Interviewer: A phenylalanine on one of the target's helices lies among a cluster of nonpolar binder side chains. The target is an integrase/recombinase from Rhodococcus opacus, and the binder is a helical miniprotein of 82 residues.

Target sequence: MVTVSELVSALDAELVRLGDKPSTMVWYRGCWRRLERFFASRGVQEFSVNLAMEWVDQACGGFFAKEQAGTLKPTDVYLFRVAQMLDDFAVHGAVLRRYSRTVDRLTTDQAGIVARFRAWLRAAGCAASTVRTYDTVSGAPPRV

Starting binder: SNLTKKEREVIRKTKEGLENLDFSNLSEDLAEFLRELREALDNFDLDQLSVILDKHSGKMSRQDRYVAYQFYGMIKNAVKNA

Here is the predicted structure of the unmutated complex.
Amino acid sequence: MVTVSELVSALDAELVRLGDKPSTMVWYRGCWRRLERFFASRGVQEFSVNLAMEWVDQACGGFFAKEQAGTLKPTDVYLFRVAQMLDDFAVHGAVLRRYSRTVDRLTTDQAGIVARFRAWLRAAGCAASTVRTYDTVSGAPPRV
Amino acid sequence: SNLTKKEREVIRKTKEGLENLDFSNLSEDLAEFLRELREALDNFDLDQLSVILDKHSGKMSRQDRYVAYQFYGMIKNAVKNA
Repeated sequence: MVTVSELVSALDAELVRLGDKPSTMVWYRGCWRRLERFFASRGVQEFSVNLAMEWVDQACGGFFAKEQAGTLKPTDVYLFRVAQMLDDFAVHGAVLRRYSRTVDRLTTDQAGIVARFRAWLRAAGCAASTVRTYDTVSGAPPRV
Repeated sequence: SNLTKKEREVIRKTKEGLENLDFSNLSEDLAEFLRELREALDNFDLDQLSVILDKHSGKMSRQDRYVAYQFYGMIKNAVKNA
């Protein structure tokens, strides 16, 4: 069990040891400060990946909805990577390298199960797609 | 809990979606996460979703954790928009 403050301090020290650029460190420290304020606002000191992901969702103005709609911006992905790096460090005690500008690639089986579930939610009318059919043709409700 | 009728219907349909998925080609850790998620939905226990994510995140690979995040996000969004 580790507090978010302890985790951030340890990750900060490790990134400095690894030689991250000063400008990158300024950006990380700004993100971590916002994340720490979010945890404090919830009265939570212990790091948890679920609360970190809630912070990402709020900070991006709807990370999960954007990801579902395929409208994530690079800055959204960067905030997701902040949370991901903290979780990776909490789990492994190491900085996992080579984060891409996109979310991690999935195997065919992983991508397939995600796609099938997404399709199920859309067919059942439960998808968070606020993407409606455009009103270019009268009358039809959104398709499943 | 304070779930509306619409939210409960969405949760039921979401659970059905998980029931219709085949987990056999997934890692055991991810499959167990998804089975626990399904059980929480069967009990209409949305607060348990975050507990399950935290419990399993350390056991899963990075790619499996990303799948888990996507399921968590899709379920939370579906209920939020009910």

How do they meet?

Designer: That residue is the target's Phe117, flanked by binder helices 1 and 4. Helix 4 runs on across the site, while helix 3 meets the target's Asn50. These structures and all the outcomes, however believable, are computed rather than measured.

Interviewer: What does lysine in place of the binder's Asn81 do?

Designer: The mutant matches the starting design in silico and isn't kept. Either side chain, at the end of helix 4, rests against the target's Ala128.

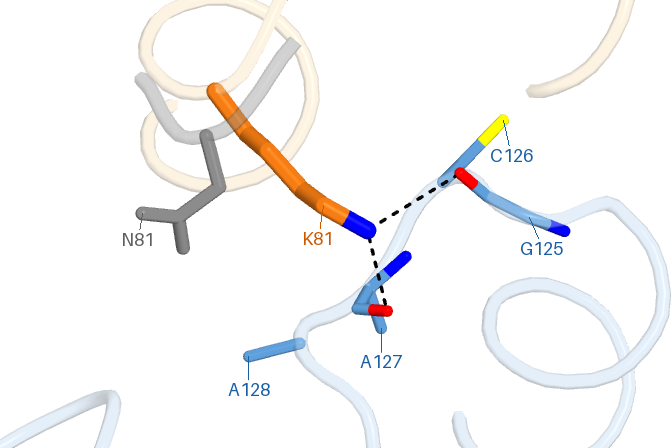
Lysine in place of Asn81 near Ala128, with the old side chain gray, the new one orange and target residues blue. In every panel, a dashed line is a polar contact in that particular model; only those that persist from model to model count as bonds in the text.

Interviewer: And phenylalanine in place of Gln70, in helix 4?

Designer: It outperforms the start in silico and becomes the best design so far. Glutamine touches the target's Glu67 and Val114; the ring touches Glu67 and Phe64, so aromatic packing may be the benefit. New hydrogen bonds also appear elsewhere.

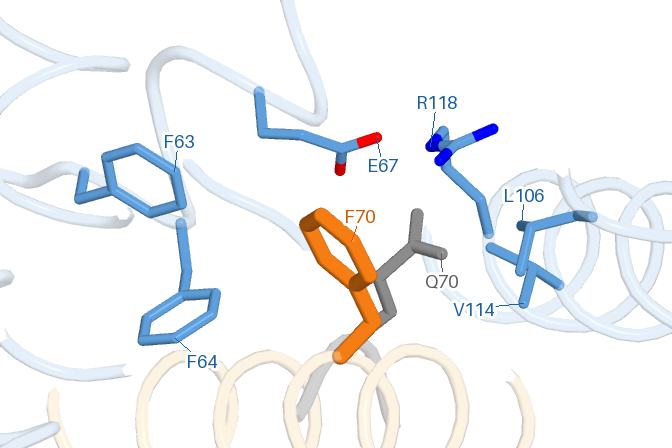
Phenylalanine in place of Gln70, with target Phe64, Glu67 and Val114.

Interviewer: Tryptophan in place of Val67, on the same helix?

Designer: That underperforms severely in silico. Valine fits among the target's Leu106, Gln110 and Val114, whereas tryptophan yields no reliable model of the complex. It is probably too bulky.

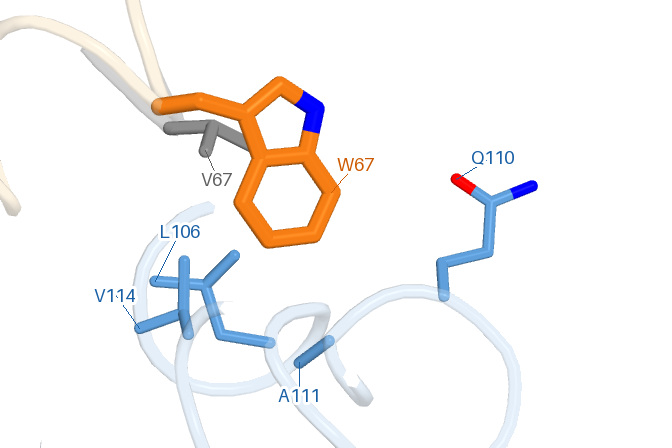
Tryptophan in place of Val67, with target Leu106, Gln110 and Val114.

Interviewer: What about methionine in place of Asn20, in helix 1?

Designer: It ties with the best design so far, so asparagine stays. Both lean on the target's Trp120.

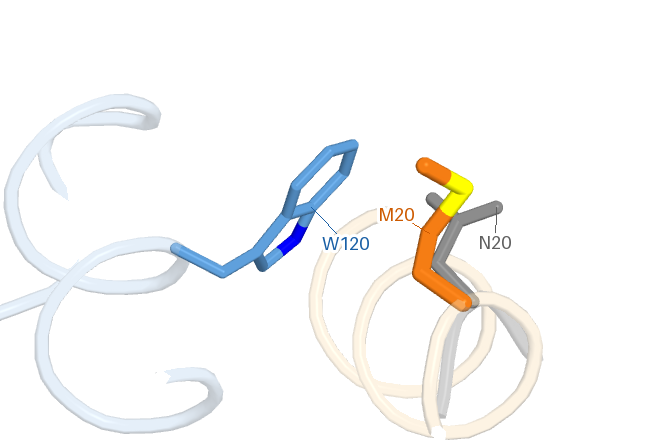
Methionine in place of Asn20, beside target Trp120.

Interviewer: Lysine in place of Phe71, in helix 4?

Designer: In silico, this mutant underperforms by a wide margin. The ring covers the target's Ile113, Val114 and Phe117; with lysine, the binder's placement becomes uncertain. Burying a charge on that nonpolar patch is likely costly.

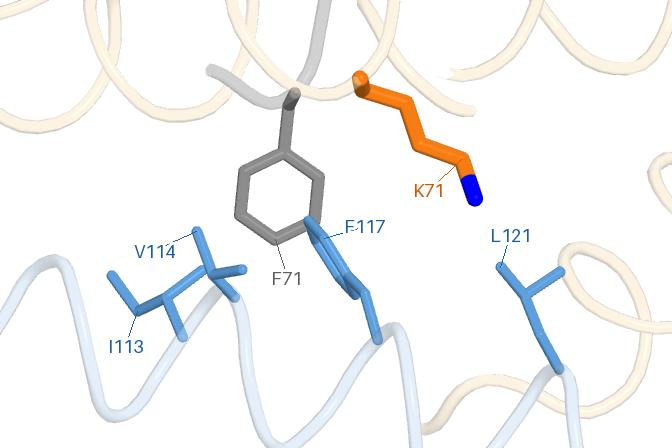
Lysine in place of Phe71, with target Ile113, Val114 and Phe117.

Interviewer: And glutamine in place of Phe71?

Designer: It comes out level, and phenylalanine stays. Glutamine still reaches the target's Ile113 and Phe117, though not Val114. That suggests lysine's trouble is its charge more than the missing ring.

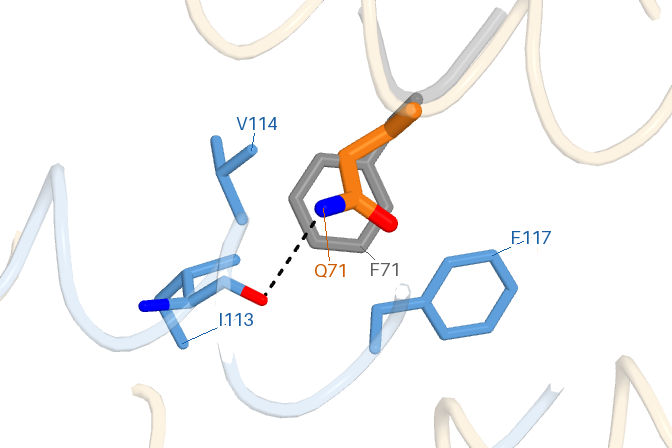
Glutamine in place of Phe71, with target Ile113, Val114 and Phe117.

Interviewer: How does histidine in place of Tyr69 fare?

Designer: It underperforms in silico. From helix 4, tyrosine contacts the target's Val49, Met53, Phe80 and Gln84 and hydrogen-bonds to Asp87. Histidine retains Met53 but otherwise turns to Asn50 and Phe64, and binder helix 3 loses contacts. The smaller, more polar ring may fill this space less well.

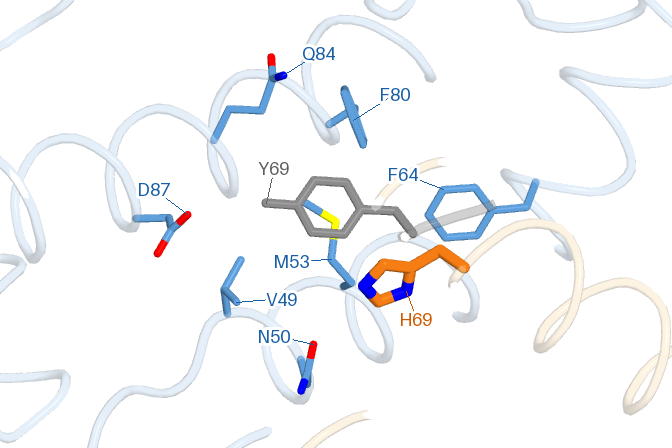
Histidine in place of Tyr69, with target Asn50, Met53, Phe64 and Asp87.

Interviewer: Leucine in place of Phe23, in the loop after helix 1?

Designer: The result is essentially unchanged, and it isn't kept. Neither residue makes lasting contact with the target.

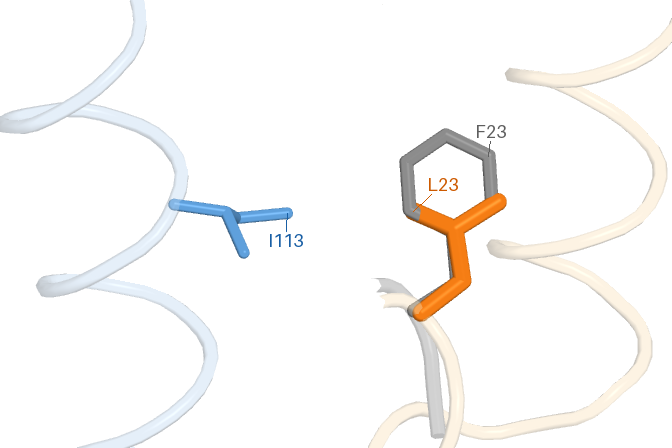
Leucine in place of Phe23, near target Ile113.

Interviewer: Phenylalanine in place of Gly73, in helix 4?

Designer: It strongly outperforms the best design so far in silico and is carried forward. Glycine only grazes the target's Phe64, while the ring lies against Met53, Glu54, Asp57 and Phe64, apparently filling vacant space. The binder also shifts, so the gain may extend beyond this spot.

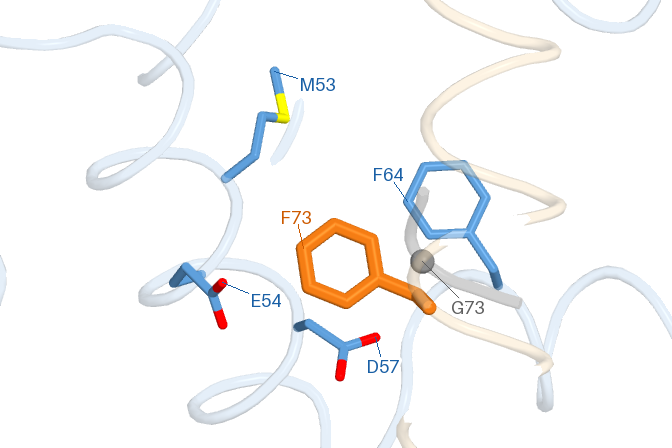
Phenylalanine in place of Gly73, with target Met53, Glu54, Asp57 and Phe64.

Interviewer: What of glycine in place of Asn25?

Designer: It makes no real difference, and asparagine stays. This loop position largely loses touch with the target's Asp109, a contact that seems dispensable.

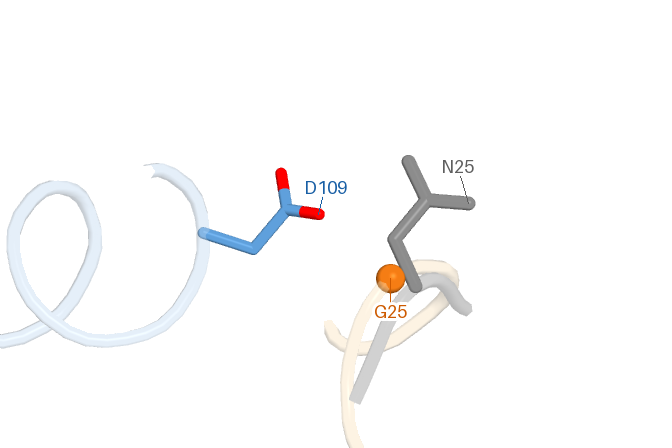
Glycine in place of Asn25, beside target Asp109.

Interviewer: Isoleucine in place of Glu16, in helix 1?

Designer: The two are on a par, so glutamate remains. Each lies against the target's Trp120, and the greasier side chain brings no predicted advantage.

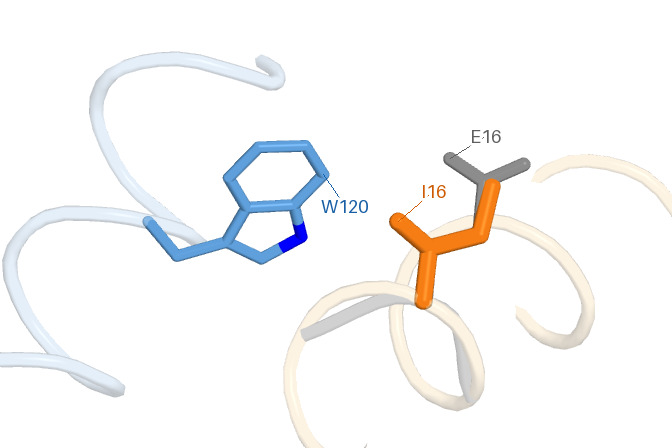
Isoleucine in place of Glu16, beside target Trp120.

Interviewer: And valine in place of Tyr69?

Designer: It underperforms heavily in silico. Tyrosine now hydrogen-bonds to the target's Asn50 and touches Met53 and Phe64. Valine keeps the nonpolar partners but loses Asn50; a short, branched side chain probably cannot fill the ring's space.

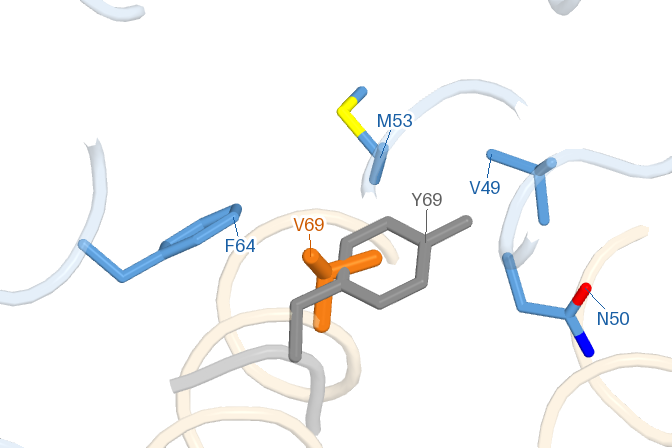
Valine in place of Tyr69, with target Asn50, Met53 and Phe64.

Interviewer: Arginine in place of Ile75, in helix 4?

Designer: This mutant also underperforms greatly in silico. Isoleucine sits against the target's Phe117, while arginine finds no stable partner on the target. A long, charged side chain seems ill suited to that nonpolar contact.

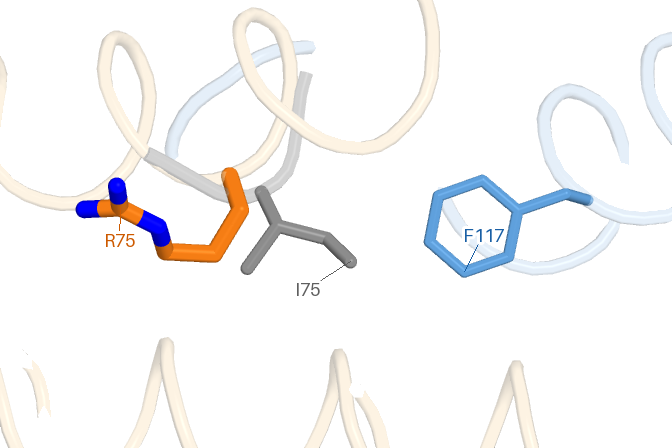
Arginine in place of Ile75, near target Phe117.

Interviewer: Lysine in place of Leu53, in helix 3?

Designer: In silico it underperforms sharply. Leucine nestles against the target's Asn50, which lysine hardly brushes, and the binder's Tyr72 loses the target's Glu54. Snug packing appears to matter even beside a polar residue.

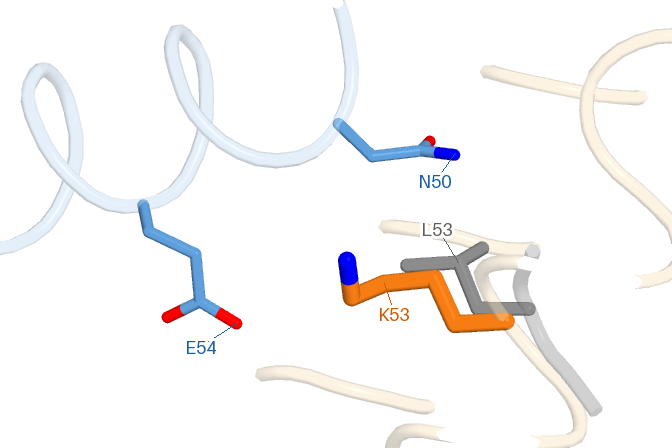
Lysine in place of Leu53, with target Asn50 and Glu54.

Interviewer: What about glutamine in place of Asn20?

Designer: It draws even and isn't adopted. A backbone hydrogen bond to the target's Arg116 gives way to contact with Trp120.

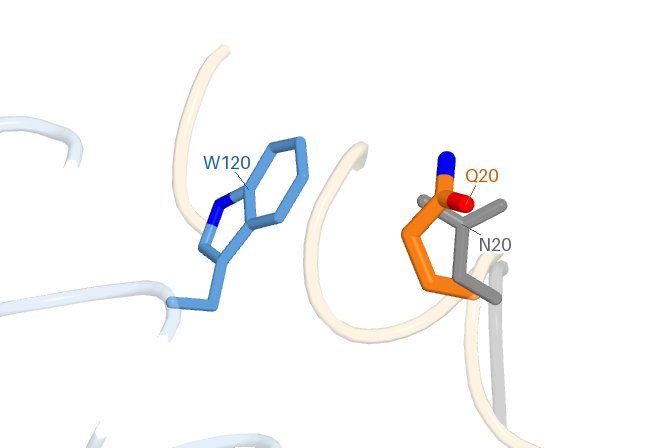
Glutamine in place of Asn20, beside target Trp120.

Interviewer: Arginine in place of Ser50, in helix 3?

Designer: That outperforms the best design so far in silico, and is kept. Serine has no consistent target partner by now. Arginine lies along the target's Asn50 and forms a salt bridge with Glu54, so complementary charge plausibly helps.

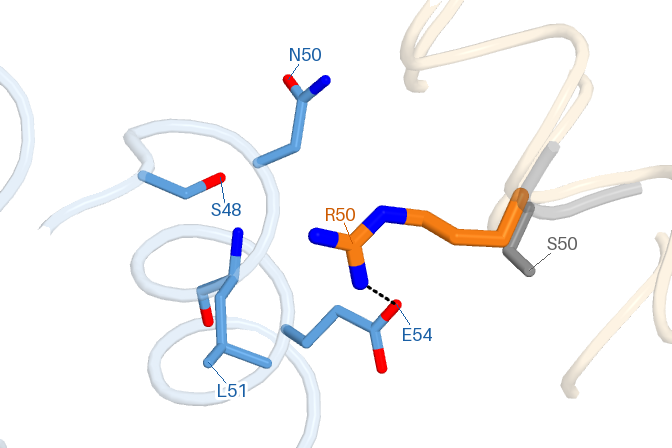
Arginine in place of Ser50, with target Asn50 and Glu54.

Interviewer: Isoleucine in place of Phe73?

Designer: The mutant underperforms in silico, and by a lot. Isoleucine keeps the target's Glu54, Asp57 and Phe64 but misses Met53, and some hydrogen bonds elsewhere disappear. The ring's reach may be what counts.

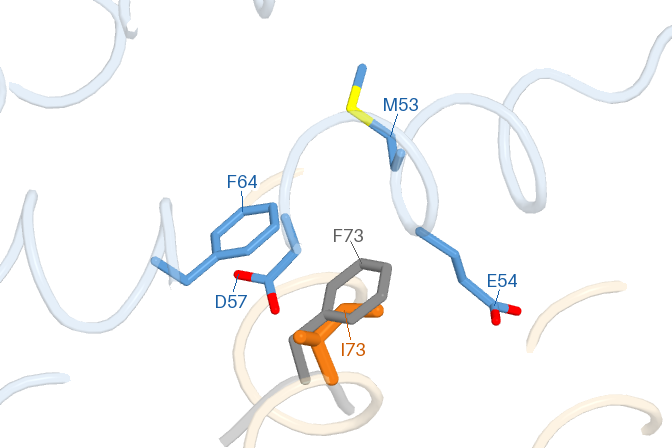
Isoleucine in place of Phe73, with target Met53, Glu54, Asp57 and Phe64.

Interviewer: And leucine in place of Asn20?

Designer: It performs comparably, so asparagine stays. Leucine likewise trades the backbone bond with the target's Arg116 for contact with Trp120. This position seems tolerant.

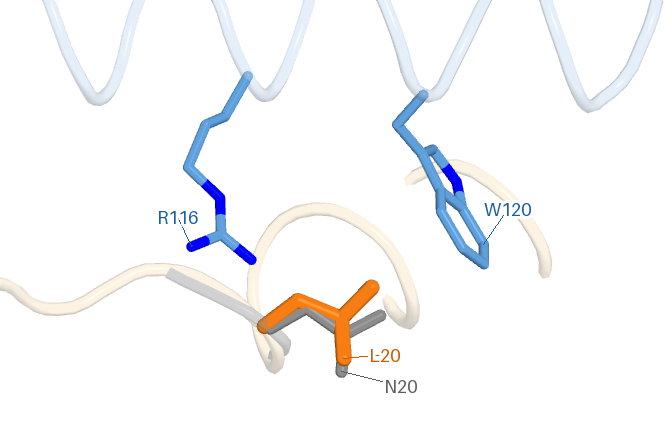
Leucine in place of Asn20, with target Arg116 and Trp120.

Interviewer: Phenylalanine in place of Tyr69?

Designer: It holds level in silico, and tyrosine is retained. The hydrogen bond to the target's Asn50 goes, but the ring touches Asn50, Met53 and Phe64. Given histidine and valine, the six-membered ring seems more important than the hydroxyl.

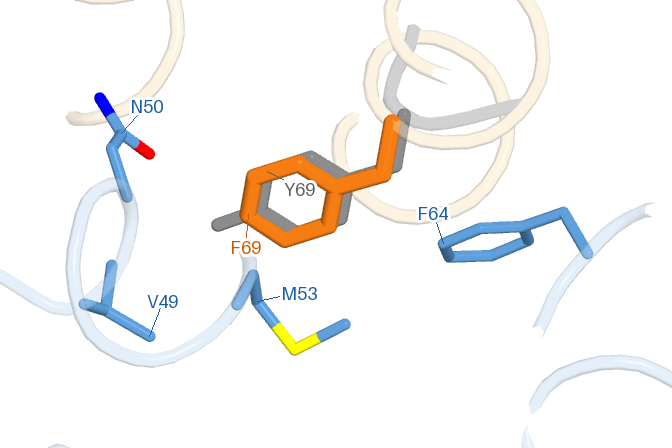
Phenylalanine in place of Tyr69, with target Asn50, Met53 and Phe64.

Interviewer: Which design is best overall?

Designer: The one with phenylalanine in place of both Gln70 and Gly73, and arginine in place of Ser50. It far outperforms the start in silico, with a confidently modelled interface.

Final binder: SNLTKKEREVIRKTKEGLENLDFSNLSEDLAEFLRELREALDNFDLDQLRVILDKHSGKMSRQDRYVAYFFYFMIKNAVKNA

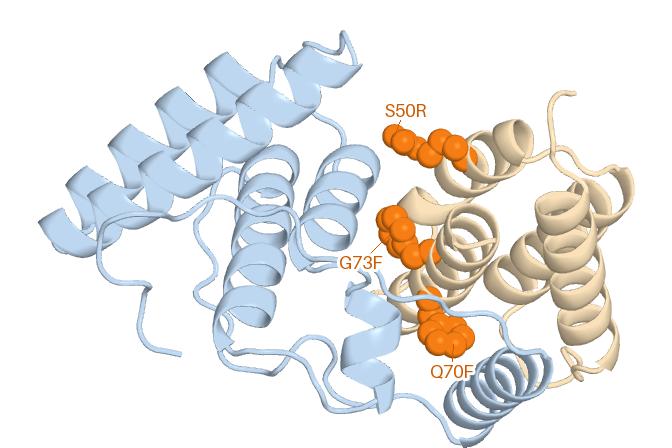
The final complex, with the target pale blue, the binder pale orange and the changed side chains as orange spheres.

Interviewer: So what does this target want from a binder?

Designer: The predictions favor aromatic rings on helix 4, gathered around the target's Phe64: tyrosine or phenylalanine at binder position 69, and phenylalanine at 70 and 73. Toward the target's Val114 and Phe117, they favor a compact valine at 67, an uncharged residue at 71 and a nonpolar isoleucine at 75. On helix 3, they favor leucine at 53 against the target's Asn50, and arginine at 50 within reach of its Glu54.

They argue against tryptophan's bulk at binder position 67, smaller side chains at 69 and 73, and positive charge at 53, 71 and 75. Positions 16, 20, 23, 25 and 81 tolerate the replacements tried, so predicted binding appears to rest mainly on close packing along helices 3 and 4.